Substitutions in a minibinder against an Mth938-like protein

The target was an Mth938-like domain-containing protein from Chromatiaceae. Its site spanned strands, helices and loops, mixing hydrophobic and charged side chains. Every structure and binding effect described here was computed, not measured.

Target sequence: MKFSEILDPKALRIEAYDADHFRISGQVFAHAVLLLPPAEVQPWRSGPASTITGADLEPLFNARPQVILIGTGANHCMPPPSLMAAATERGIGIEWMRTGAACRTYNLLASEGRRVATGLLLEHD

Starting binder, 64 residues: MPFLFNPNDGKELLKAIKRLIYRVKMFEEVEKNPEVSEETKKKAKKALEPAAIVLISMIKDFLN

Predicted complex (target, then binder):
């Protein structure tokens, strides 16, 4: 069972990452993660960005964010047209970028009070 | 755990700019297509706003 700790009501902050880990609001994760508004971190998925499916995006869509960021690991990955269409149909913005850029962008958007959700692959994925 | 993010070399910013240009062009085609409902046109236009917000954030990150 996923255990959601009650965090400070401030938005999550991605403090550090490397090839194998994220540190998010004081906690370390050794796997790909979802950061869901207002302040929830969950395990996400395994495998490279080229294998992301619509099912992988459903928790992000269900959070009803203004924007979704997808951190694709160390390499750029073009989003499948069907996933882009799914986001457009819902009126949700989605941007794909390497994980480091996604982490920096997430922190800026969250610090501005934006309702942002992100799925982050580790760089070794 | 190492703290440092990878240096921002502008490649992701350039890709984001190119994607926004493409999305605006696709929106223009949707807007002039009479077979697309007004509701769908409104959703497509509204979806541009988050892309712009993300791009602005990436510009700020690049310039800092």
């Amino acid at each position: 069972m996923k255990f959601s700790e009650i965090l400070d009501p401030k938005a999550l902050r991605i403090e550090a990452y490397d090839a194998d880990h994220f540190r998010i609001s004081g906690q370390v994760f050794a796997h790909a993660v979802l950061l869901l508004p207002p302040a929830e971190v969950q395990p996400w998925r395994s495998g490279p960005a080229s294998t992301i499916t619509g099912a992988d995006l459903e928790p992000l869509f269900n959070a009803r964010p203004q924007v979704i960021l997808i951190g694709t690991g160390a390499n750029h990955c073009m989003p499948p047209p069907s996933l882009m269409a799914a986001a457009t149909e819902r009126g949700i913005g989605i941007e794909w970028m390497r994980t480091g850029a996604a982490c920096r962008t997430y922190n800026l958007l969250a610090s501005e009070g934006r309702r942002v959700a992100t799925g982050l692959l580790l760089e070794h994925d | 755990m190492p703290f440092l993010f990878n240096p921002n070399d502008g490649k992701e910013l350039l890709k984001a700019i190119k994607r926004l240009i493409y999305r605006v062009k696709m929106f223009e085609e949707v807007e002039k297509n009479p077979e697309v409902s007004e509701e769908t046109k409104k959703k497509a236009k509204k979806a541009l706003e988050p892309a712009a917000i993300v791009l602005i954030s990436m510009i700020k990150d690049f310039l800092n």

At the start, the binder's N-terminal loop lay against target A16, Y17 and D18. Its helix 1 paired E12 with target R98, and R19 and R23 with target E95. Its helix 2 covered target V67, L69, M97 and L109 and formed salt bridges with target R104 and E112.

Round 1. Predicted affinity after V54->I stood above that of the starting design. In helix 2, valine had touched target V67, L69 and E95; isoleucine met E95 and T105. Its extra carbon may have filled this partly hydrophobic surface better, though contacts also changed elsewhere. This became the running best.

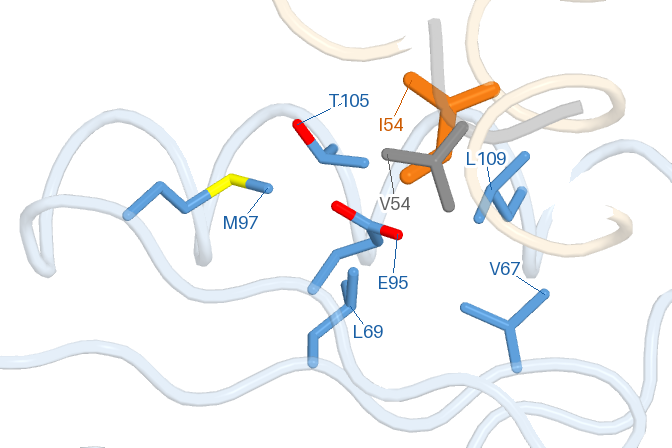
V54->I near target V67, L69, E95 and T105, with the old side chain gray, the new one orange and target residues blue. These views use one predicted model apiece and draw its polar contacts as dashes; only those that persist from model to model count as bonds in the text.

Round 2. Summary for K46->N: a neutral change in the prediction, not kept. The helix 2 lysine had only grazed target G91, and asparagine found no lasting contact as the binder shifted. There was apparently little to lose here.

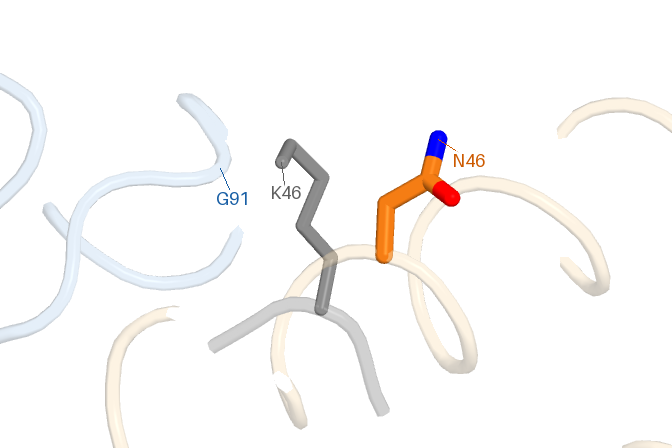
K46->N beside target G91.

Round 3. Entry for A47->V. Predicted outcome: essentially no change in affinity. Alanine in helix 2 had brushed target T88, I92 and G93. The larger valine settled against T88, but the pose moved and the binder's N-terminal loop traded contacts. The running best stayed.

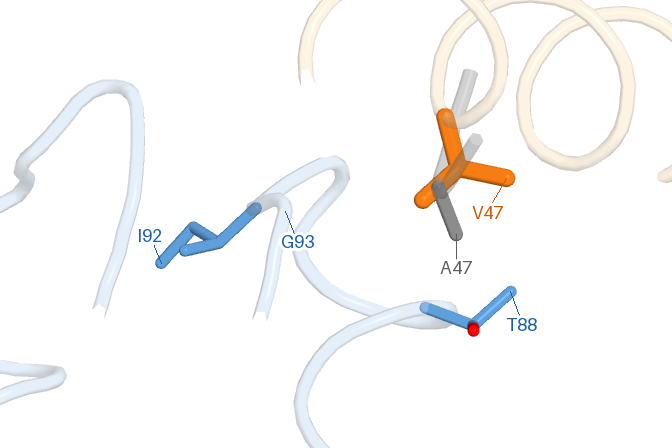
A47->V with target T88, I92 and G93.

Round 4. With L4->V swapped in, the design was predicted to bind much like the running best, which remained. The loop leucine had contacted target I14, Y17, C103 and R104, with a backbone hydrogen bond to E15. Valine lay against target D18 in a shifted pose, while binder F3 reached target A16 and Y17, perhaps compensating.

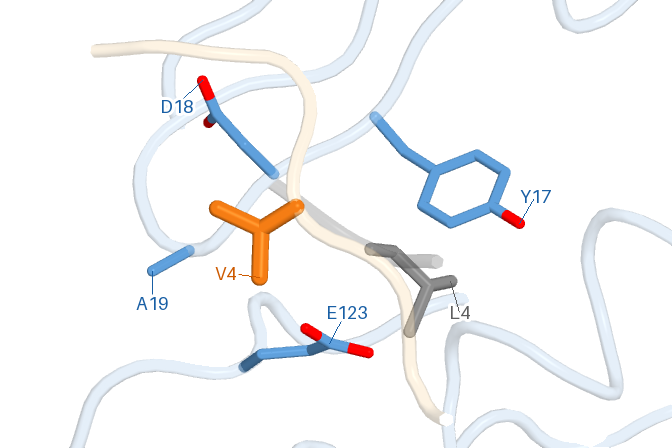
L4->V near target Y17 and D18, with the old binder laid onto the new pose.

Round 5. Modelled binding with K15->W held. The helix 1 lysine had sat near the like charge of target R98; tryptophan rested on target H76. Any relief of repulsion may have been offset as the binder shifted and its M1 lost contacts. The substitution was not kept.

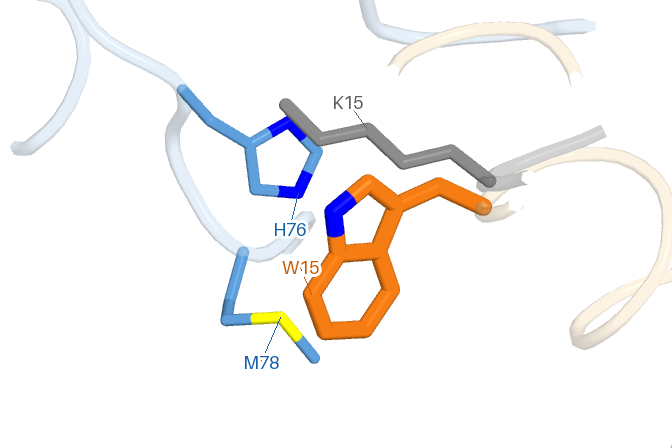
K15->W near target H76 and M78, with the old binder laid onto the new pose.

Round 6. With K43->H, computed binding came out weaker than for the running best. The helix 2 lysine had formed a salt bridge with target E89, whereas histidine only touched target T88. A shorter, mostly neutral side chain probably could not replace that pairing, and lysine stayed.

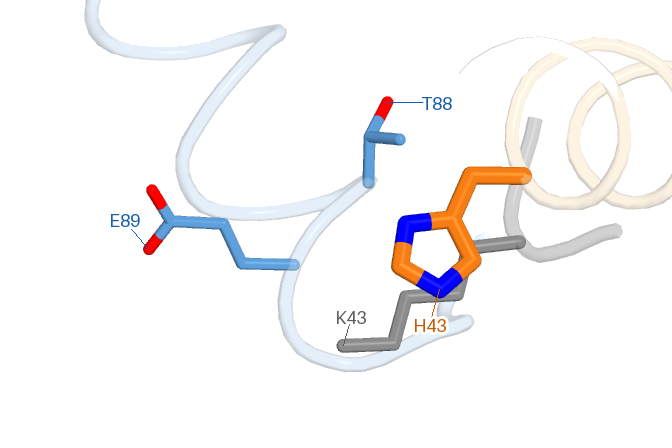
K43->H with target T88 and E89.

Round 7. Predicted affinity after A47->V and P50->A stood far above that of the running best. In a shifted pose, V47 pressed on target T88 and G91, while A50 only skimmed the target V67 and G93 that proline had covered. Valine alone had been neutral, so removing proline mattered, by itself or together with valine. Alanine restores a backbone hydrogen bond donor and plausibly let helix 2 sit more regularly. Both substitutions were carried forward.

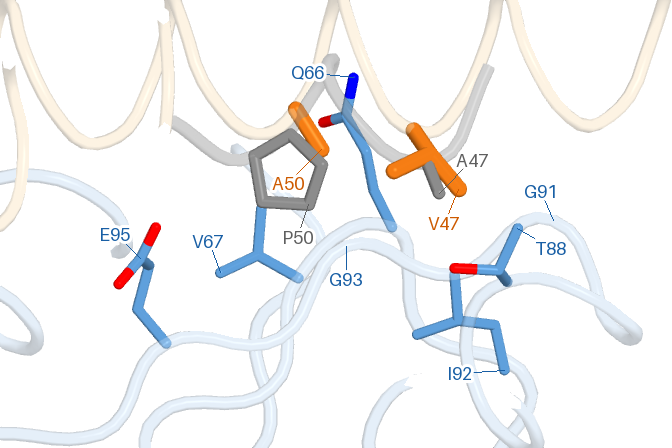
A47->V and P50->A with target V67, T88, G91 and G93.

Round 8. Summary for D61->K: a large predicted setback, discarded. Aspartate near the end of helix 2 had formed a salt bridge with target R104. Lysine still lay against that arginine, presumably turning attraction into repulsion.

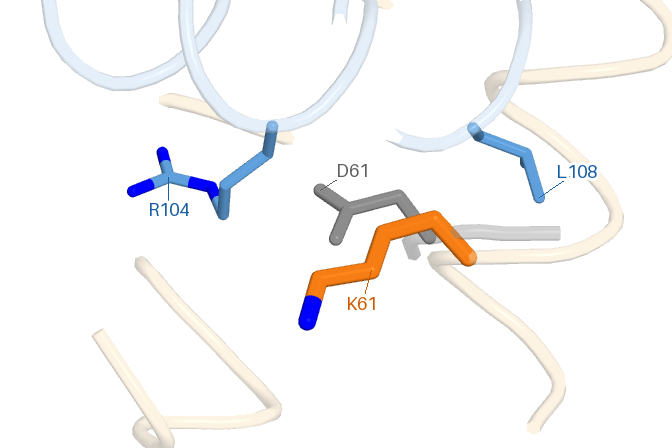
D61->K with target R104 and L108.

Round 9. Entry for R23->V. Predicted outcome: no appreciable change in affinity. By now this helix 1 arginine only grazed target M84, and valine made no stable contact. Binder R19 also lost its salt bridge to target E95, suggesting that pairing was dispensable. The running best stayed.

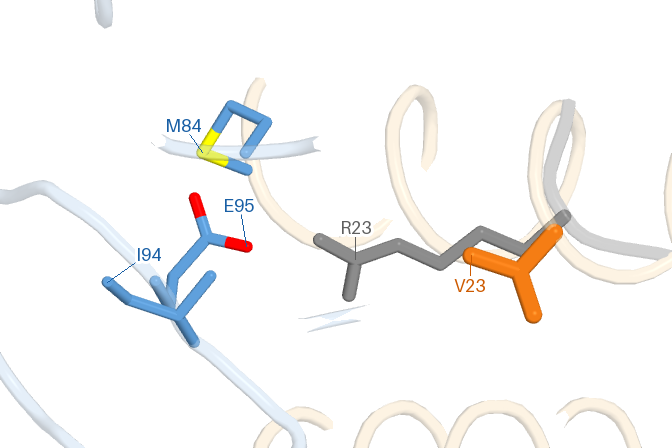
R23->V with target M84, I94 and E95.

Round 10. Swapping in E12->L and K60->M gave a much weaker predicted binder. In helix 1, leucine kept contact with target M97 but lost glutamate's salt bridge to target R98 and hydrogen bond to its backbone. In helix 2, methionine gave up lysine's salt bridge to target E112. Either polar loss could have been responsible, and neither substitution was kept.

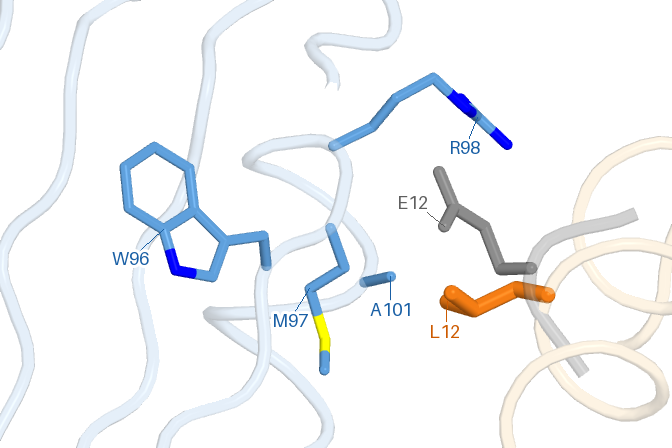
E12->L with target M97, R98 and A101.

Round 11. Modelled binding with V47->E worsened sharply. Valine had rested on target T88 and G91; the variant could not be placed reliably, leaving its contacts unknown. A charge was probably costly in this close-packed spot near target E89. Valine stayed.

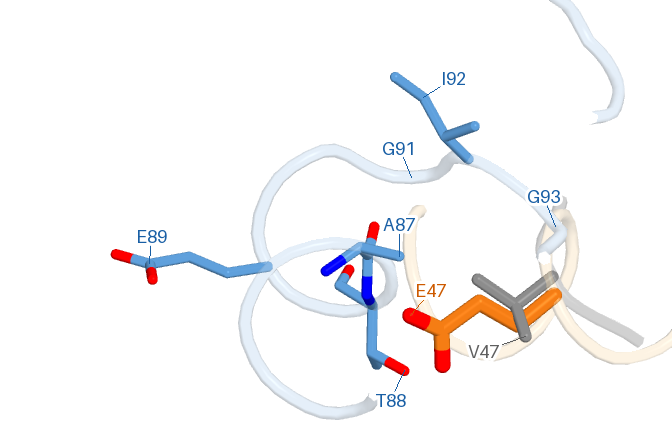
V47->E near target T88, E89 and G91, with the variant laid onto the earlier design's pose.

Round 12. With N8->Y and I54->V, computed binding came out about equal to the running best. Loop position 8 exchanged contact with target R98 for packing against A101 and hydrogen bonds to T105. Valine kept target E95 but lost V67 and L69, which isoleucine now reached. Given round 1, a gain from tyrosine may have cancelled a loss from valine. Neither was kept.

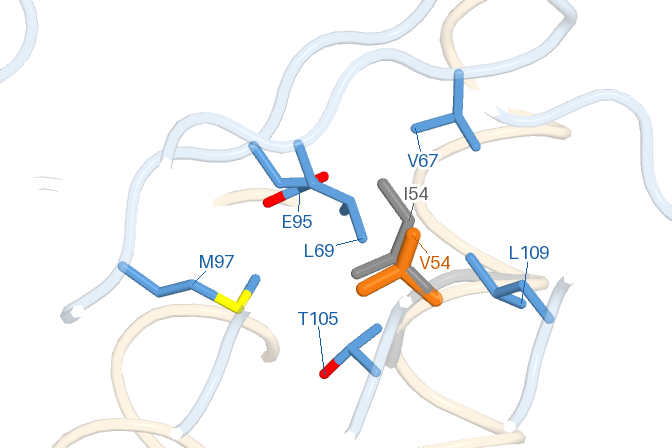
I54->V with target V67, L69 and E95.

Round 13. Predicted affinity after K43->L and I54->M stood far below that of the running best. Lysine had hydrogen-bonded to the backbone of target E89, and isoleucine had covered target V67, L69 and E95. No dependable pose emerged, so contacts could not show which substitution did the damage. Both were dropped.

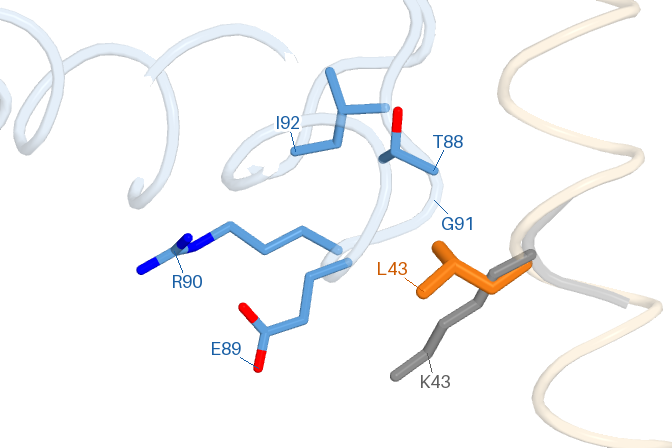
K43->L near target E89, R90 and G91, with the variant laid onto the earlier design's pose.

Round 14. Summary for D9->W and V47->L: a major predicted setback, not kept. Tryptophan lay against target R104 without the loop aspartate's salt bridge. Leucine added target I92 to valine's contacts, but binder I54 and M58 lost target L69 and M97, respectively. The missing charge, or extra bulk displacing helix 2, might explain the result.

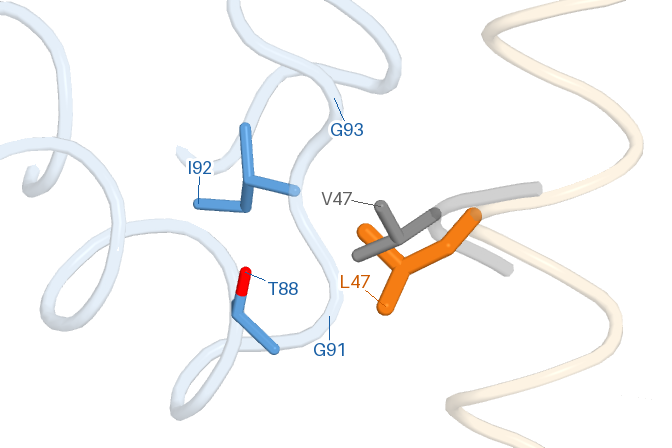
V47->L with target T88, G91 and I92.

Round 15. Entry for K43->E. Predicted outcome: a large loss of affinity. Glutamate touched only target G91, losing lysine's contacts with E89 and R90, including the backbone hydrogen bond. Together with round 6, this suggested that the end of this target helix preferred a long, positive donor. Lysine stayed.

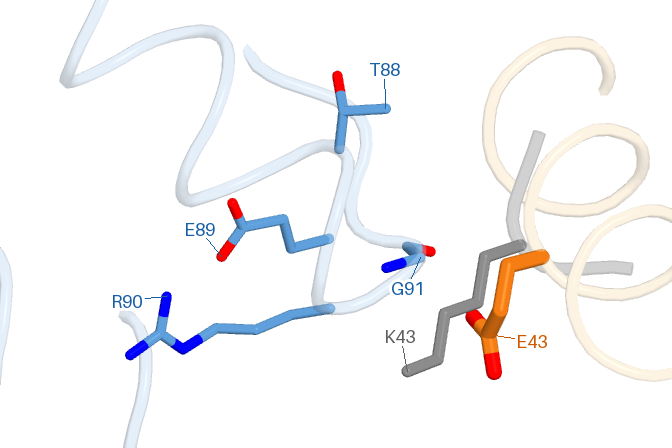
K43->E with target E89, R90 and G91.

Round 16. Swapping in R19->Y and K46->E left a far weaker binder in the prediction. Tyrosine in helix 1 touched target M84 and E95 without arginine's salt bridge to E95, while position 46 still only brushed target G91. The bulky ring or the reversed charge could have been responsible, and neither was kept.

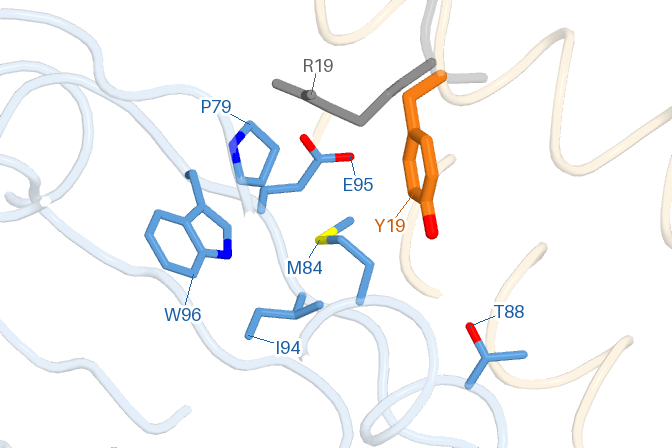
R19->Y with target M84 and E95.

Round 17. Modelled binding with R19->H improved. Histidine replaced the salt bridge to target E95 with a hydrogen bond and added packing against target M84, although binder N8 lost its packing against target R98. The compact ring apparently offered both packing and a polar bond, where tyrosine had supplied only packing. This became the running best.

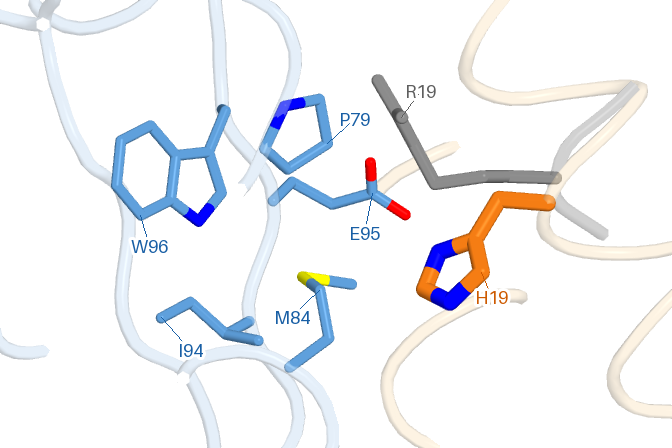
R19->H with target M84, E95 and W96.

Round 18. With A51->S, computed binding came out weaker than for the running best. Neither residue held a target contact, so contacts did not explain the loss. Serine's lower helix propensity may have unsettled helix 2. Alanine stayed.

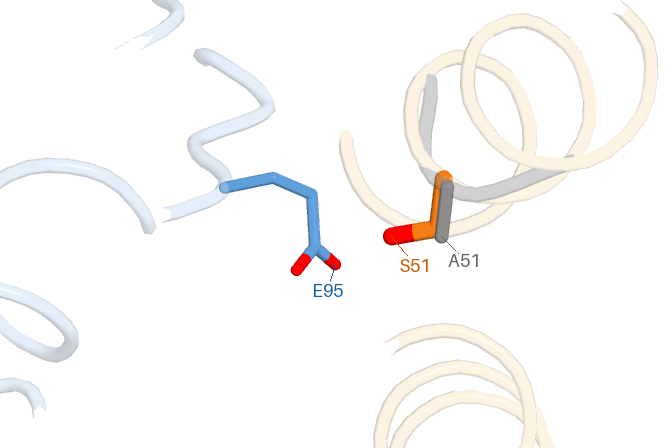
A51->S near target E95.

The overall best was the round 17 design, carrying R19->H, A47->V, P50->A and V54->I. It was predicted to bind far better than the start, with a confidently modelled interface.

Final binder: MPFLFNPNDGKELLKAIKHLIYRVKMFEEVEKNPEVSEETKKKAKKVLEAAAIILISMIKDFLN

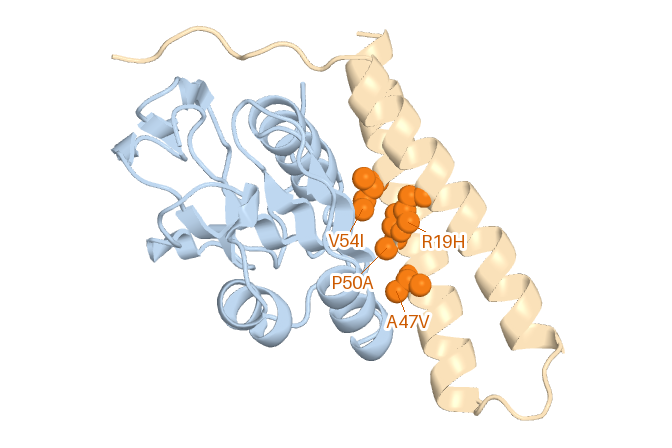
The final complex, with the target pale blue, the binder pale orange and side chains that differ from the start as orange spheres.

The predictions favored a binder whose helix 2 presented medium-sized hydrophobic side chains: V47 against target T88, G91 and I92, and I54 against target V67, L69 and E95, with alanines at 50 and 51 between them. In helix 1 they favored a compact, hydrogen-bonding ring at 19, facing target M84 and E95.

Around that core they favored a positive K43 by target E89 and a negative D61 by target R104. Binder D9, E12 and K60 also formed salt bridges, though their removal was tested only in paired substitutions. Binder positions 4, 15, 23 and 46 tolerated the single substitutions tried. The choices to avoid were charge reversal at 43 or 61, histidine at 43, glutamate at 47, serine at 51 and, at least alongside V47, proline at 50.